Target, a putative oxidoreductase: MSSSLEGHVALVTGAGSGIGRATARALAEAGASVAVAGRRVGRLEELRDELEAEGRKILVLELDVTDEQAVAAAVRSTTEQLGRLDILVNNAGLMLLGPVENADTTDWTRMMDTNVMGLMYMTHAVLPELIRNQGTVVQISSVAARVVGRGSAVYNAAKFAVNGFSEGLRQEVTERGVRVVVIEPGTVETELREHITHAPSKAAITERVAKIRQLQSEDIAAAVLYAVTAPPHATVNEILIRPTDQA

Starting binder, a nanobody of 124 residues: QVQLVESGGGLVQAGGSLRLSCAASGRGSEFGTMGWFRQAPGKEREFVAAILWDDAITYYADSVKGRFTISRDNAKNTVYLQMNSLKPEDTAVYYCAAGDEDTLPPDPLFYEYWGQGTQVTVSS

Co-folded model of the target and the binder:
Amino acid sequence: MSSSLEGHVALVTGAGSGIGRATARALAEAGASVAVAGRRVGRLEELRDELEAEGRKILVLELDVTDEQAVAAAVRSTTEQLGRLDILVNNAGLMLLGPVENADTTDWTRMMDTNVMGLMYMTHAVLPELIRNQGTVVQISSVAARVVGRGSAVYNAAKFAVNGFSEGLRQEVTERGVRVVVIEPGTVETELREHITHAPSKAAITERVAKIRQLQSEDIAAAVLYAVTAPPHATVNEILIRPTDQA
Amino acid sequence: QVQLVESGGGLVQAGGSLRLSCAASGRGSEFGTMGWFRQAPGKEREFVAAILWDDAITYYADSVKGRFTISRDNAKNTVYLQMNSLKPEDTAVYYCAAGDEDTLPPDPLFYEYWGQGTQVTVSS
């Protein structure tokens, strides 16, 4: 199990923190060589140092996914330095919430550029390698691609676009042996916050949220690992995962 | 150890201005998001403003839009809150907060690191 990805190469975007960092670690600990990409080089170098101390092979790439030329260069660097590319995890993203009325629409552009265009640029750039290697692309989407809410309209739109793009892609590349996986983690509790704000004290609110048993980045990383280690004849196309206590 | 140190609080008359600073230091102090929360006596800690470090994208609570401005200085690893047109209801302890994620959530549970707080008192 811990060597199930030996000889495989993964590229993870947004790898400096959160789900991306946990996913890069899980893939490396399963035997993959991992390119970790993101804008915060120091955080990526810390991750590399930790994993190299465990005997893993990590490539650090400074990358803004909205820069299509930089995306192409990062993919080339991955194949040149690590030899191949089998797994892409698209995790880079922004969550900029607020009502539509009187919004600063440049925030919308930034969110769409990162969450949608950047994901599509990355997917486009890696696709020849994934076809060659019968590889896997993993899109870190969200429950926001399925359920909408007040204050998140544009974020919802971006995640719906990711799911739509991914299904279209899946139909094109399945016959080429490429697997397309969409992971949809629950978002933390906008609905529950309304109820929490009426709680009588900060201590009670903090204790209640701790009891909700929130999703951890490692839970999502485990879902990614499950999907990418599935036998070649089976594809995990979609995983929707919420905290158990959240309806 | 990450440390967030606030400064700039104090007493000011209604209609006045203050500028808060929060300097970040220590290993792991390269954050995705930094921001400000505040807590008045007997009330819950509430979101004030946040900034995505790399993009300088900002978000404000409705109660402070147009009056408060968040900014950052990369060289000093410092975030600022310029507070103009202060009202008595702005009286609170102001906390600097930082999170590893590239998100602007108003929920304090998304911020891993917190300063000690600085008092702002707005007299009528």

The site on the target has a charged side and a greasy side. Arg39, Arg40, Arg43 and Arg110 supply positive charge, while the loop from Leu94 to Leu97 and the helical residues Val188, Leu192 and Val209 offer nonpolar surface. The nanobody meets the arginines with acidic residues from all three CDRs, and lays CDR2 and CDR3 against the loop. Numbering runs sequentially along each chain, without an antibody scheme.

Every structure here comes from a model, and every effect on binding is predicted from those structures rather than measured. Each variant is compared with the baseline, the best design up to that point.

## Position 103

Carrying T103I, the binder forms a predicted interaction with the target that matches that of the baseline. Thr103 in CDR3 rests against the target's Met95, and isoleucine does the same. A more hydrophobic side chain is a reasonable partner for methionine, but it finds no new contact here, and the starting design remains the baseline.

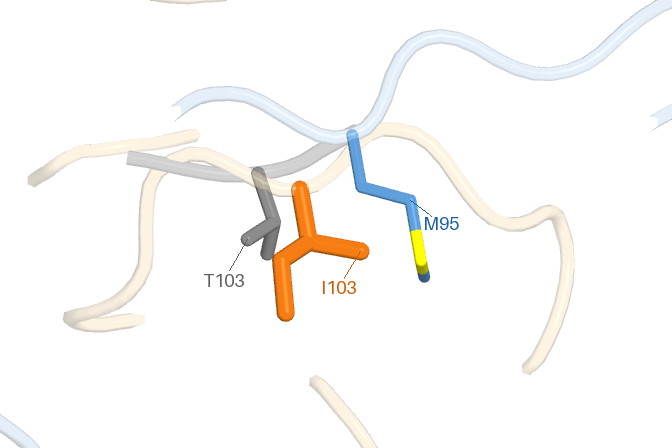
T103I beside the target's Met95, with the old side chain in gray, the new one in orange and target residues in blue. In every panel, a dashed line is a polar contact in that particular model; the discussion ignores those that don't recur across predictions.

## Positions 52, 58 and 110

L52Y, T58K and F110M together are expected to lower affinity for the target. In the baseline, the binder's Leu52 sits against the target's Leu94, while Thr58 and Phe110 only graze the target's Asp107 and Arg193. The variant cannot be placed reliably, so its contacts are unknown. Tyrosine may be too bulky for the leucine pairing, but any of the three mutations could be responsible.

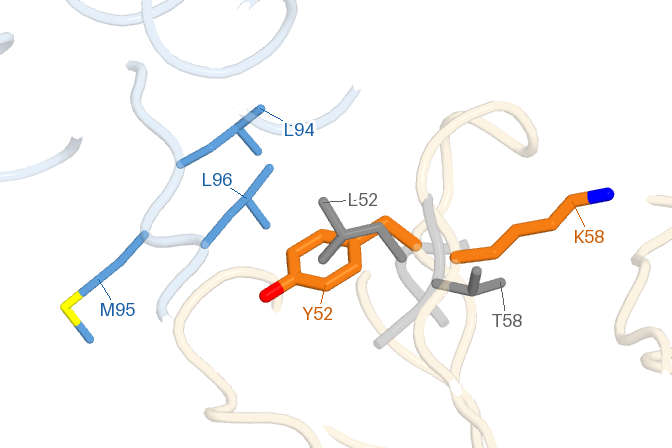
L52Y and T58K near the target's Leu94, Met95 and Leu96.

## Positions 27, 32 and 110

With R27Y, G32S and F110Q in place, the binder underperforms the baseline in predicted binding. The original residues all make marginal contact: Arg27 with the target's Glu46 and Glu50, Gly32 with Arg40, and Phe110 with Arg193. No dependable pose emerges for the variant, and such light contacts do not explain the loss.

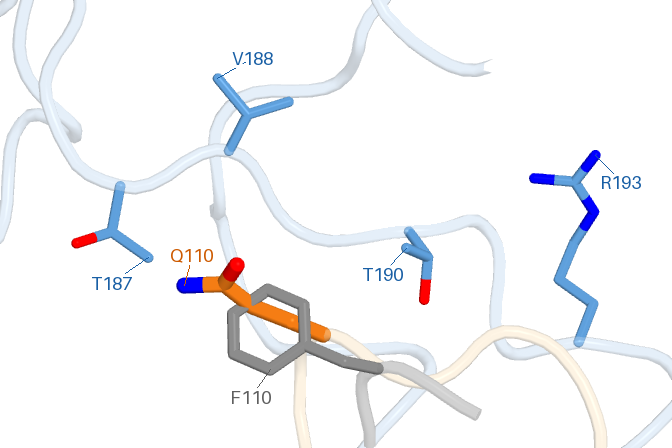
F110Q near the target's Thr187, Val188, Thr190 and Arg193.

## Positions 102 and 106

D102W and P106R, applied to this binder, yield what is predicted to be a looser binder of the target. Asp102 in CDR3 forms a salt bridge with the target's Arg40, which tryptophan cannot replace. Pro106 lies just within reach of the target's Arg193, so arginine there could bring like charges together. Both are plausible costs, though the variant's pose is too uncertain to check either.

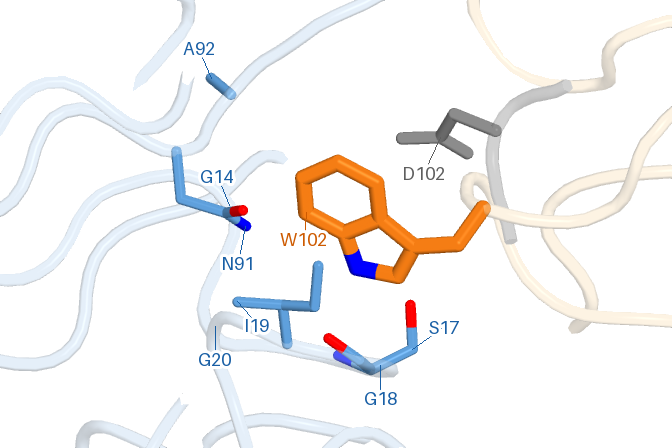
D102W, with the variant laid onto the earlier design's pose, near the target's Ser17, Gly18, Ile19 and Asn91.

## Positions 103 and 105

The modelled grip of the T103I and P105S variant on the target tightens. Ile103 again lies against the target's Met95. Pro105 has no consistent contact, whereas Ser105 brushes the target's Leu97. Since T103I alone is neutral, the gain points to P105S, by itself or in partnership with the isoleucine. The new contact is slight, so removing proline's backbone constraint may matter more, letting CDR3 settle along the target loop. Both mutations enter the baseline.

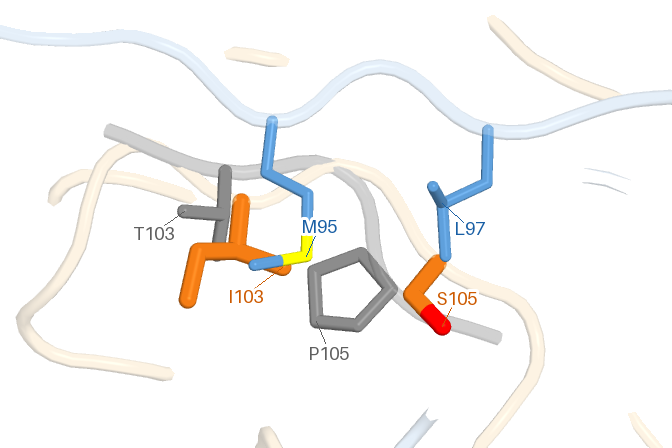
T103I and P105S beside the target's Met95 and Leu97.

## Position 59

Carrying Y59L, the binder is predicted to hold the target about as strongly as the baseline does. Tyr59 in CDR2 skims the target's Leu97, Gly98 and Pro99, and leucine skims only Leu97. Elsewhere, the binder's Asp107 gains packing and a salt bridge with the target's Arg193, without a net benefit. Position 59 appears peripheral, and the tyrosine stays.

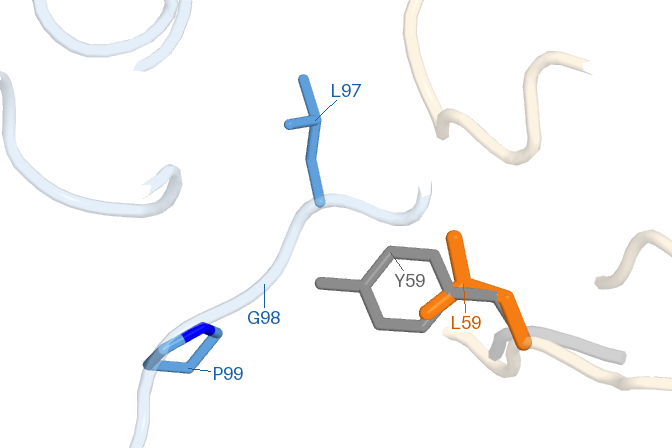
Y59L near the target's Leu97, Gly98 and Pro99.

## Positions 55, 102 and 110

D55E, D102Q and F110K are expected to lower affinity for the target sharply. In the current baseline, the binder's Asp55 forms salt bridges with the target's Arg39 and Arg110. Asp102 pairs with Arg39 and Arg40, leans on Leu94 and makes a backbone hydrogen bond with Met95, while Phe110 lies against Glu189.

Glutamate keeps the charge at 55 but lengthens its reach, glutamine removes the charge at 102, and lysine replaces an aromatic ring with a flexible cation. The variant has no trustworthy pose, so the damage cannot be divided among them.

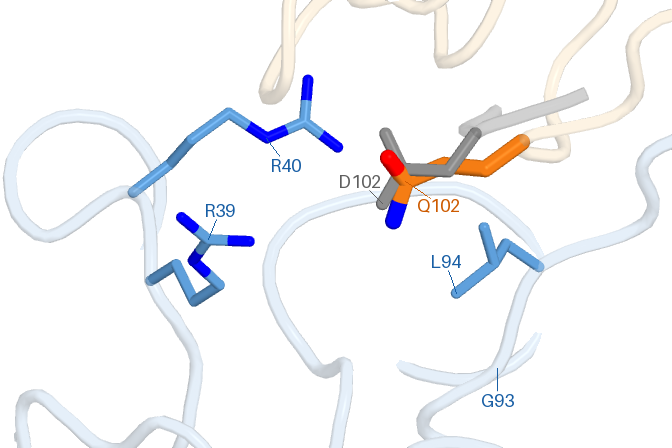
D102Q among the target's Arg39, Arg40, Gly93 and Leu94.

## Position 107

With D107Y in place, the binder outperforms the baseline in predicted binding. The binder's Asp107 makes only glancing contact with the target's Leu192 and Glu189, the latter a like charge. Tyrosine packs against Leu192. This single mutation probably helps in two ways, by withdrawing an acid from beside another acid and by covering nonpolar surface with a ring. Tyr107 joins the baseline.

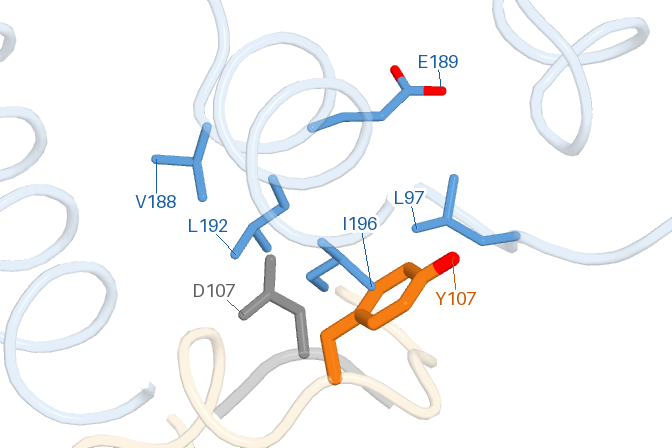
D107Y near the target's Val188, Glu189, Leu192 and Ile196.

## Positions 55 and 109

D55R and L109P yield a binder predicted to be looser than the baseline. Arg55 gives up the aspartate's salt bridges with the target's Arg39 and Arg110. It gains a hydrogen bond to Thr114, but presses its positive charge against Arg39. Pro109 keeps the leucine's contact with the target's Val209 and adds Val188, while the binder's Glu30 loses its hold on Gly42 and Arg43. The charge reversal is the likeliest cost, although proline may contribute.

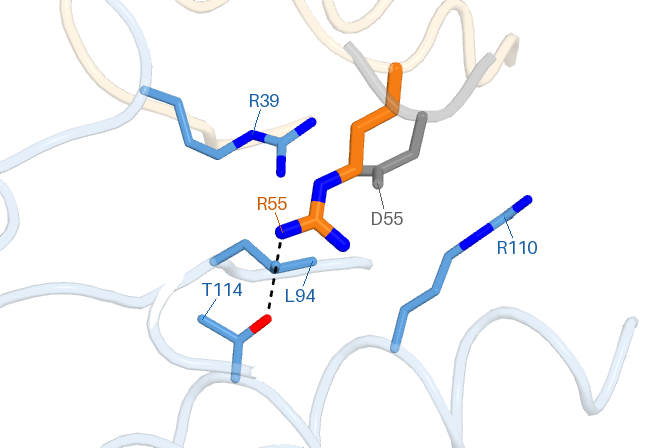
D55R among the target's Arg39, Leu94, Arg110 and Thr114.

## Position 109

The computed grip of the L109W variant on the target loosens. Tryptophan touches the target's Val188 and Leu192 as well as Val209, the leucine's partner. Elsewhere, the binder's Asp54 gains packing on Arg40, but Glu30 and Asp100 lose hydrogen bonds to Gly42 and Arg40, and Ile57 comes away from the target's Asp107. The large ring may shift the whole binder, so more contact at one position need not mean a better interface.

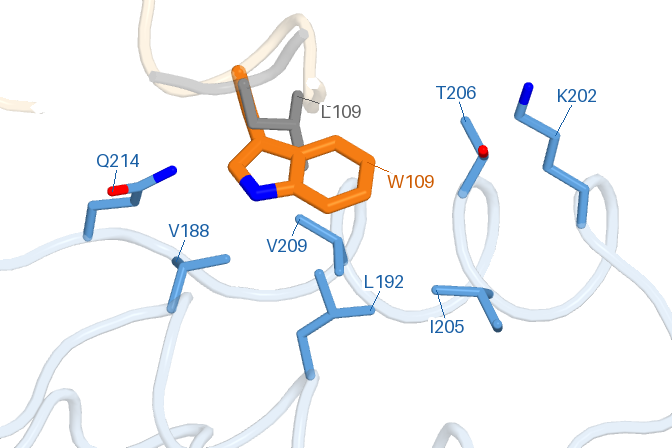
L109W near the target's Val188, Leu192, Ile205 and Val209.

## Positions 54, 109 and 111

Carrying D54L, L109I and Y111F, the binder forms a predicted interaction with the target that is stronger than that of the baseline. Leu54 in CDR2 trades the aspartate's salt bridges for packing on the target's Arg39 and Arg40, whose long side chains offer carbon surface as well as charge. Ile109 spans Val188 and Val209 without tryptophan's bulk. Neither tyrosine nor phenylalanine at 111 makes lasting contact.

The binder's Ser105 also settles onto Leu97, while Glu30 and Asp100 lose contacts around the target's Arg40 to Arg43. Improved packing may outweigh these losses, but no single mutation can be credited. All three are carried forward.

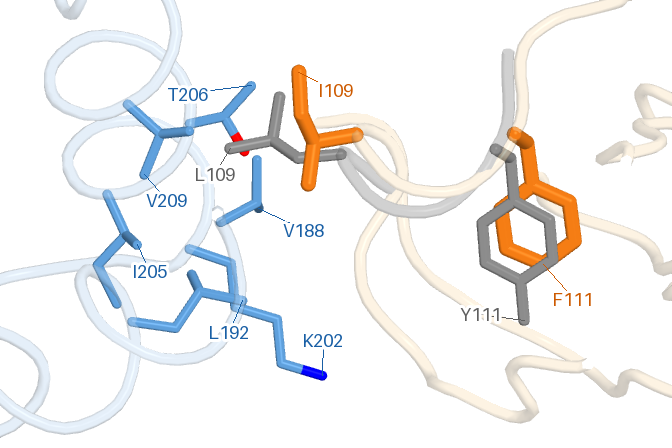
L109I and Y111F, shown with the target's Val188, Leu192, Ile205 and Val209.

## Positions 32 and 105

G32D and S105G in the binder are expected to lower affinity for the target. Where Gly32 hardly meets the target's Arg40, aspartate forms a salt bridge with it and a hydrogen bond to Ser17. However, Gly105 retains only a trace of the serine's contact with Leu97, and the binder's Leu52, Asp55 and Ile57 lose packing on the target's Leu94, Arg110 and Asp107. The new polar contacts apparently fail to compensate for the looser fit.

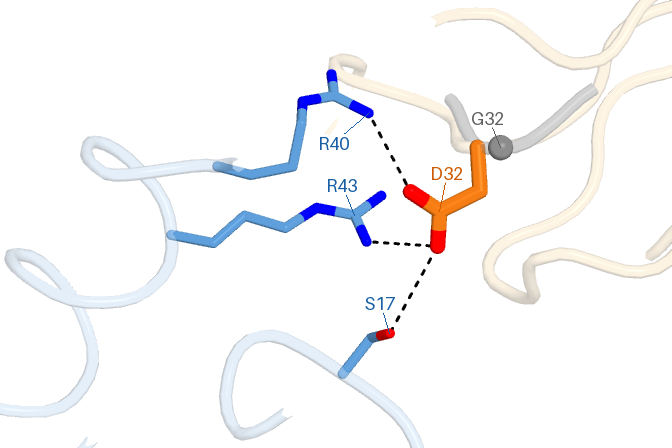
G32D beside the target's Ser17, Arg40 and Arg43.

## Positions 31 and 52

With F31Y and L52P in place, the binder falls far below the baseline in predicted binding. Phe31 in CDR1 makes a backbone hydrogen bond to the target's Arg40, and Leu52 rests on Leu94. Tyrosine could in principle keep that bond, whereas proline shortens the side chain and may distort CDR2. That makes L52P the more obvious suspect, but the mutations are not separated and the pose is unresolved.

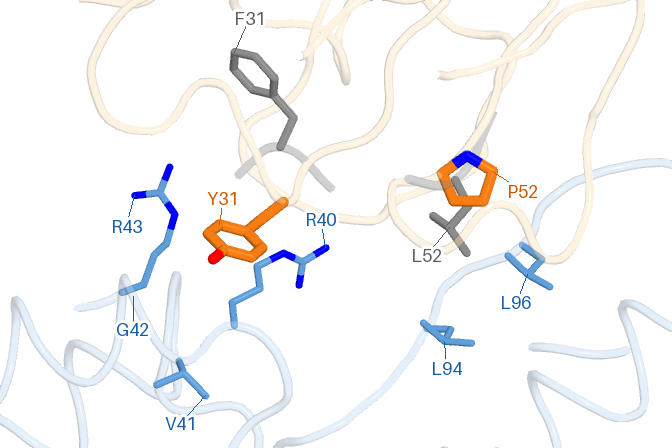
F31Y and L52P, with the variant laid onto the earlier design's pose, near the target's Arg40, Arg43, Leu94 and Leu96.

## Positions 28, 30 and 32

G28R, E30D and G32N, all in CDR1, yield a looser binder in the prediction. The original residues have little or no contact with the target. Asp30 now forms salt bridges with the target's Arg40 and Arg43, and Asn32 hydrogen bonds to Arg43, but Arg28 places a positive charge near that same arginine. In CDR3, Asp102 loses its bridge to Arg40, Glu101 its bond to Ser17, and Ser105 its packing on Leu97. CDR1 seems to gain at the expense of CDR3.

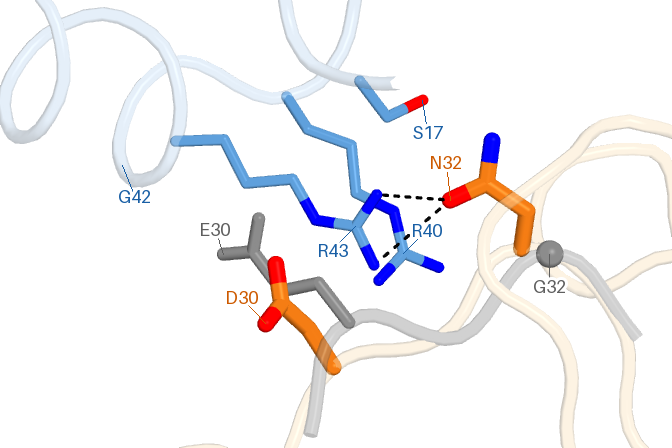
E30D and G32N near the target's Ser17, Arg40, Gly42 and Arg43.

## Positions 30, 54 and 104

The predicted grip of the E30V, L54A and L104I variant loosens greatly. Val30 engages the target's Arg40 more closely than the glutamate does, while Ala54 keeps Arg39 but no longer reaches Arg40. Ile104 preserves the leucine's backbone hydrogen bonds with Met95 and Leu97 and its packing on Leu96. Elsewhere, the binder's Leu52 leaves Leu94, Ile57 leaves the target's Asp107, and Asp102 loses its bridge to Arg40. These losses may account for the drop, though which mutation causes them is unclear.

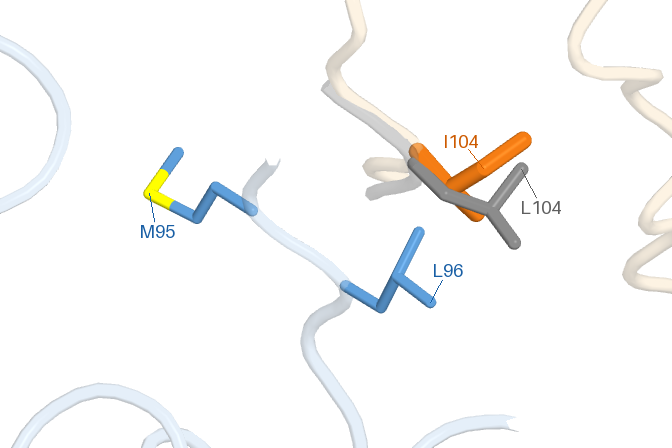
L104I beside the target's Met95 and Leu96.

## The resulting design

The best design overall carries D54L, T103I, P105S, D107Y, L109I and Y111F. It is predicted to bind far better than the starting nanobody, with moderate confidence in the modelled interface.

Its sequence: QVQLVESGGGLVQAGGSLRLSCAASGRGSEFGTMGWFRQAPGKEREFVAAILWLDAITYYADSVKGRFTISRDNAKNTVYLQMNSLKPEDTAVYYCAAGDEDILSPYPIFFEYWGQGTQVTVSS

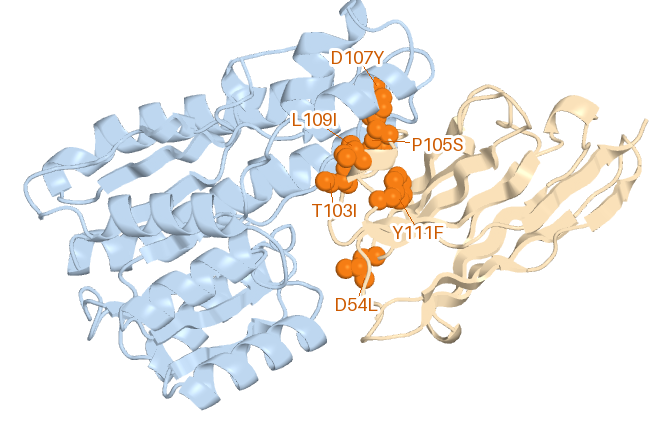
The final complex, with the target in pale blue, the binder in pale orange and the side chains that differ from the start as orange spheres.

## What this target wants

The predictions favor a CDR3 that runs along the target's Leu94 to Leu97, with backbone hydrogen bonds from binder positions 102 and 104, nonpolar side chains at 103 and 104, and serine at 105. Further along, they favor tyrosine at 107 against the target's Leu192, a medium-sized aliphatic residue at 109 against Val188 and Val209, and the original phenylalanine at 110.

On the charged side, the preferred designs keep aspartates at binder positions 55 and 102 to pair with the target's Arg39, Arg40 and Arg110. Leucine at 52 covers Leu94, and leucine at 54 can pack along the arginines.

The predictions disfavor tryptophan at 109 and, less certainly because these mutations come in combinations, positive charge facing the arginines, replacement of Leu52 or Asp102, and extra polar contacts in CDR1 that come at the cost of CDR2 or CDR3 packing.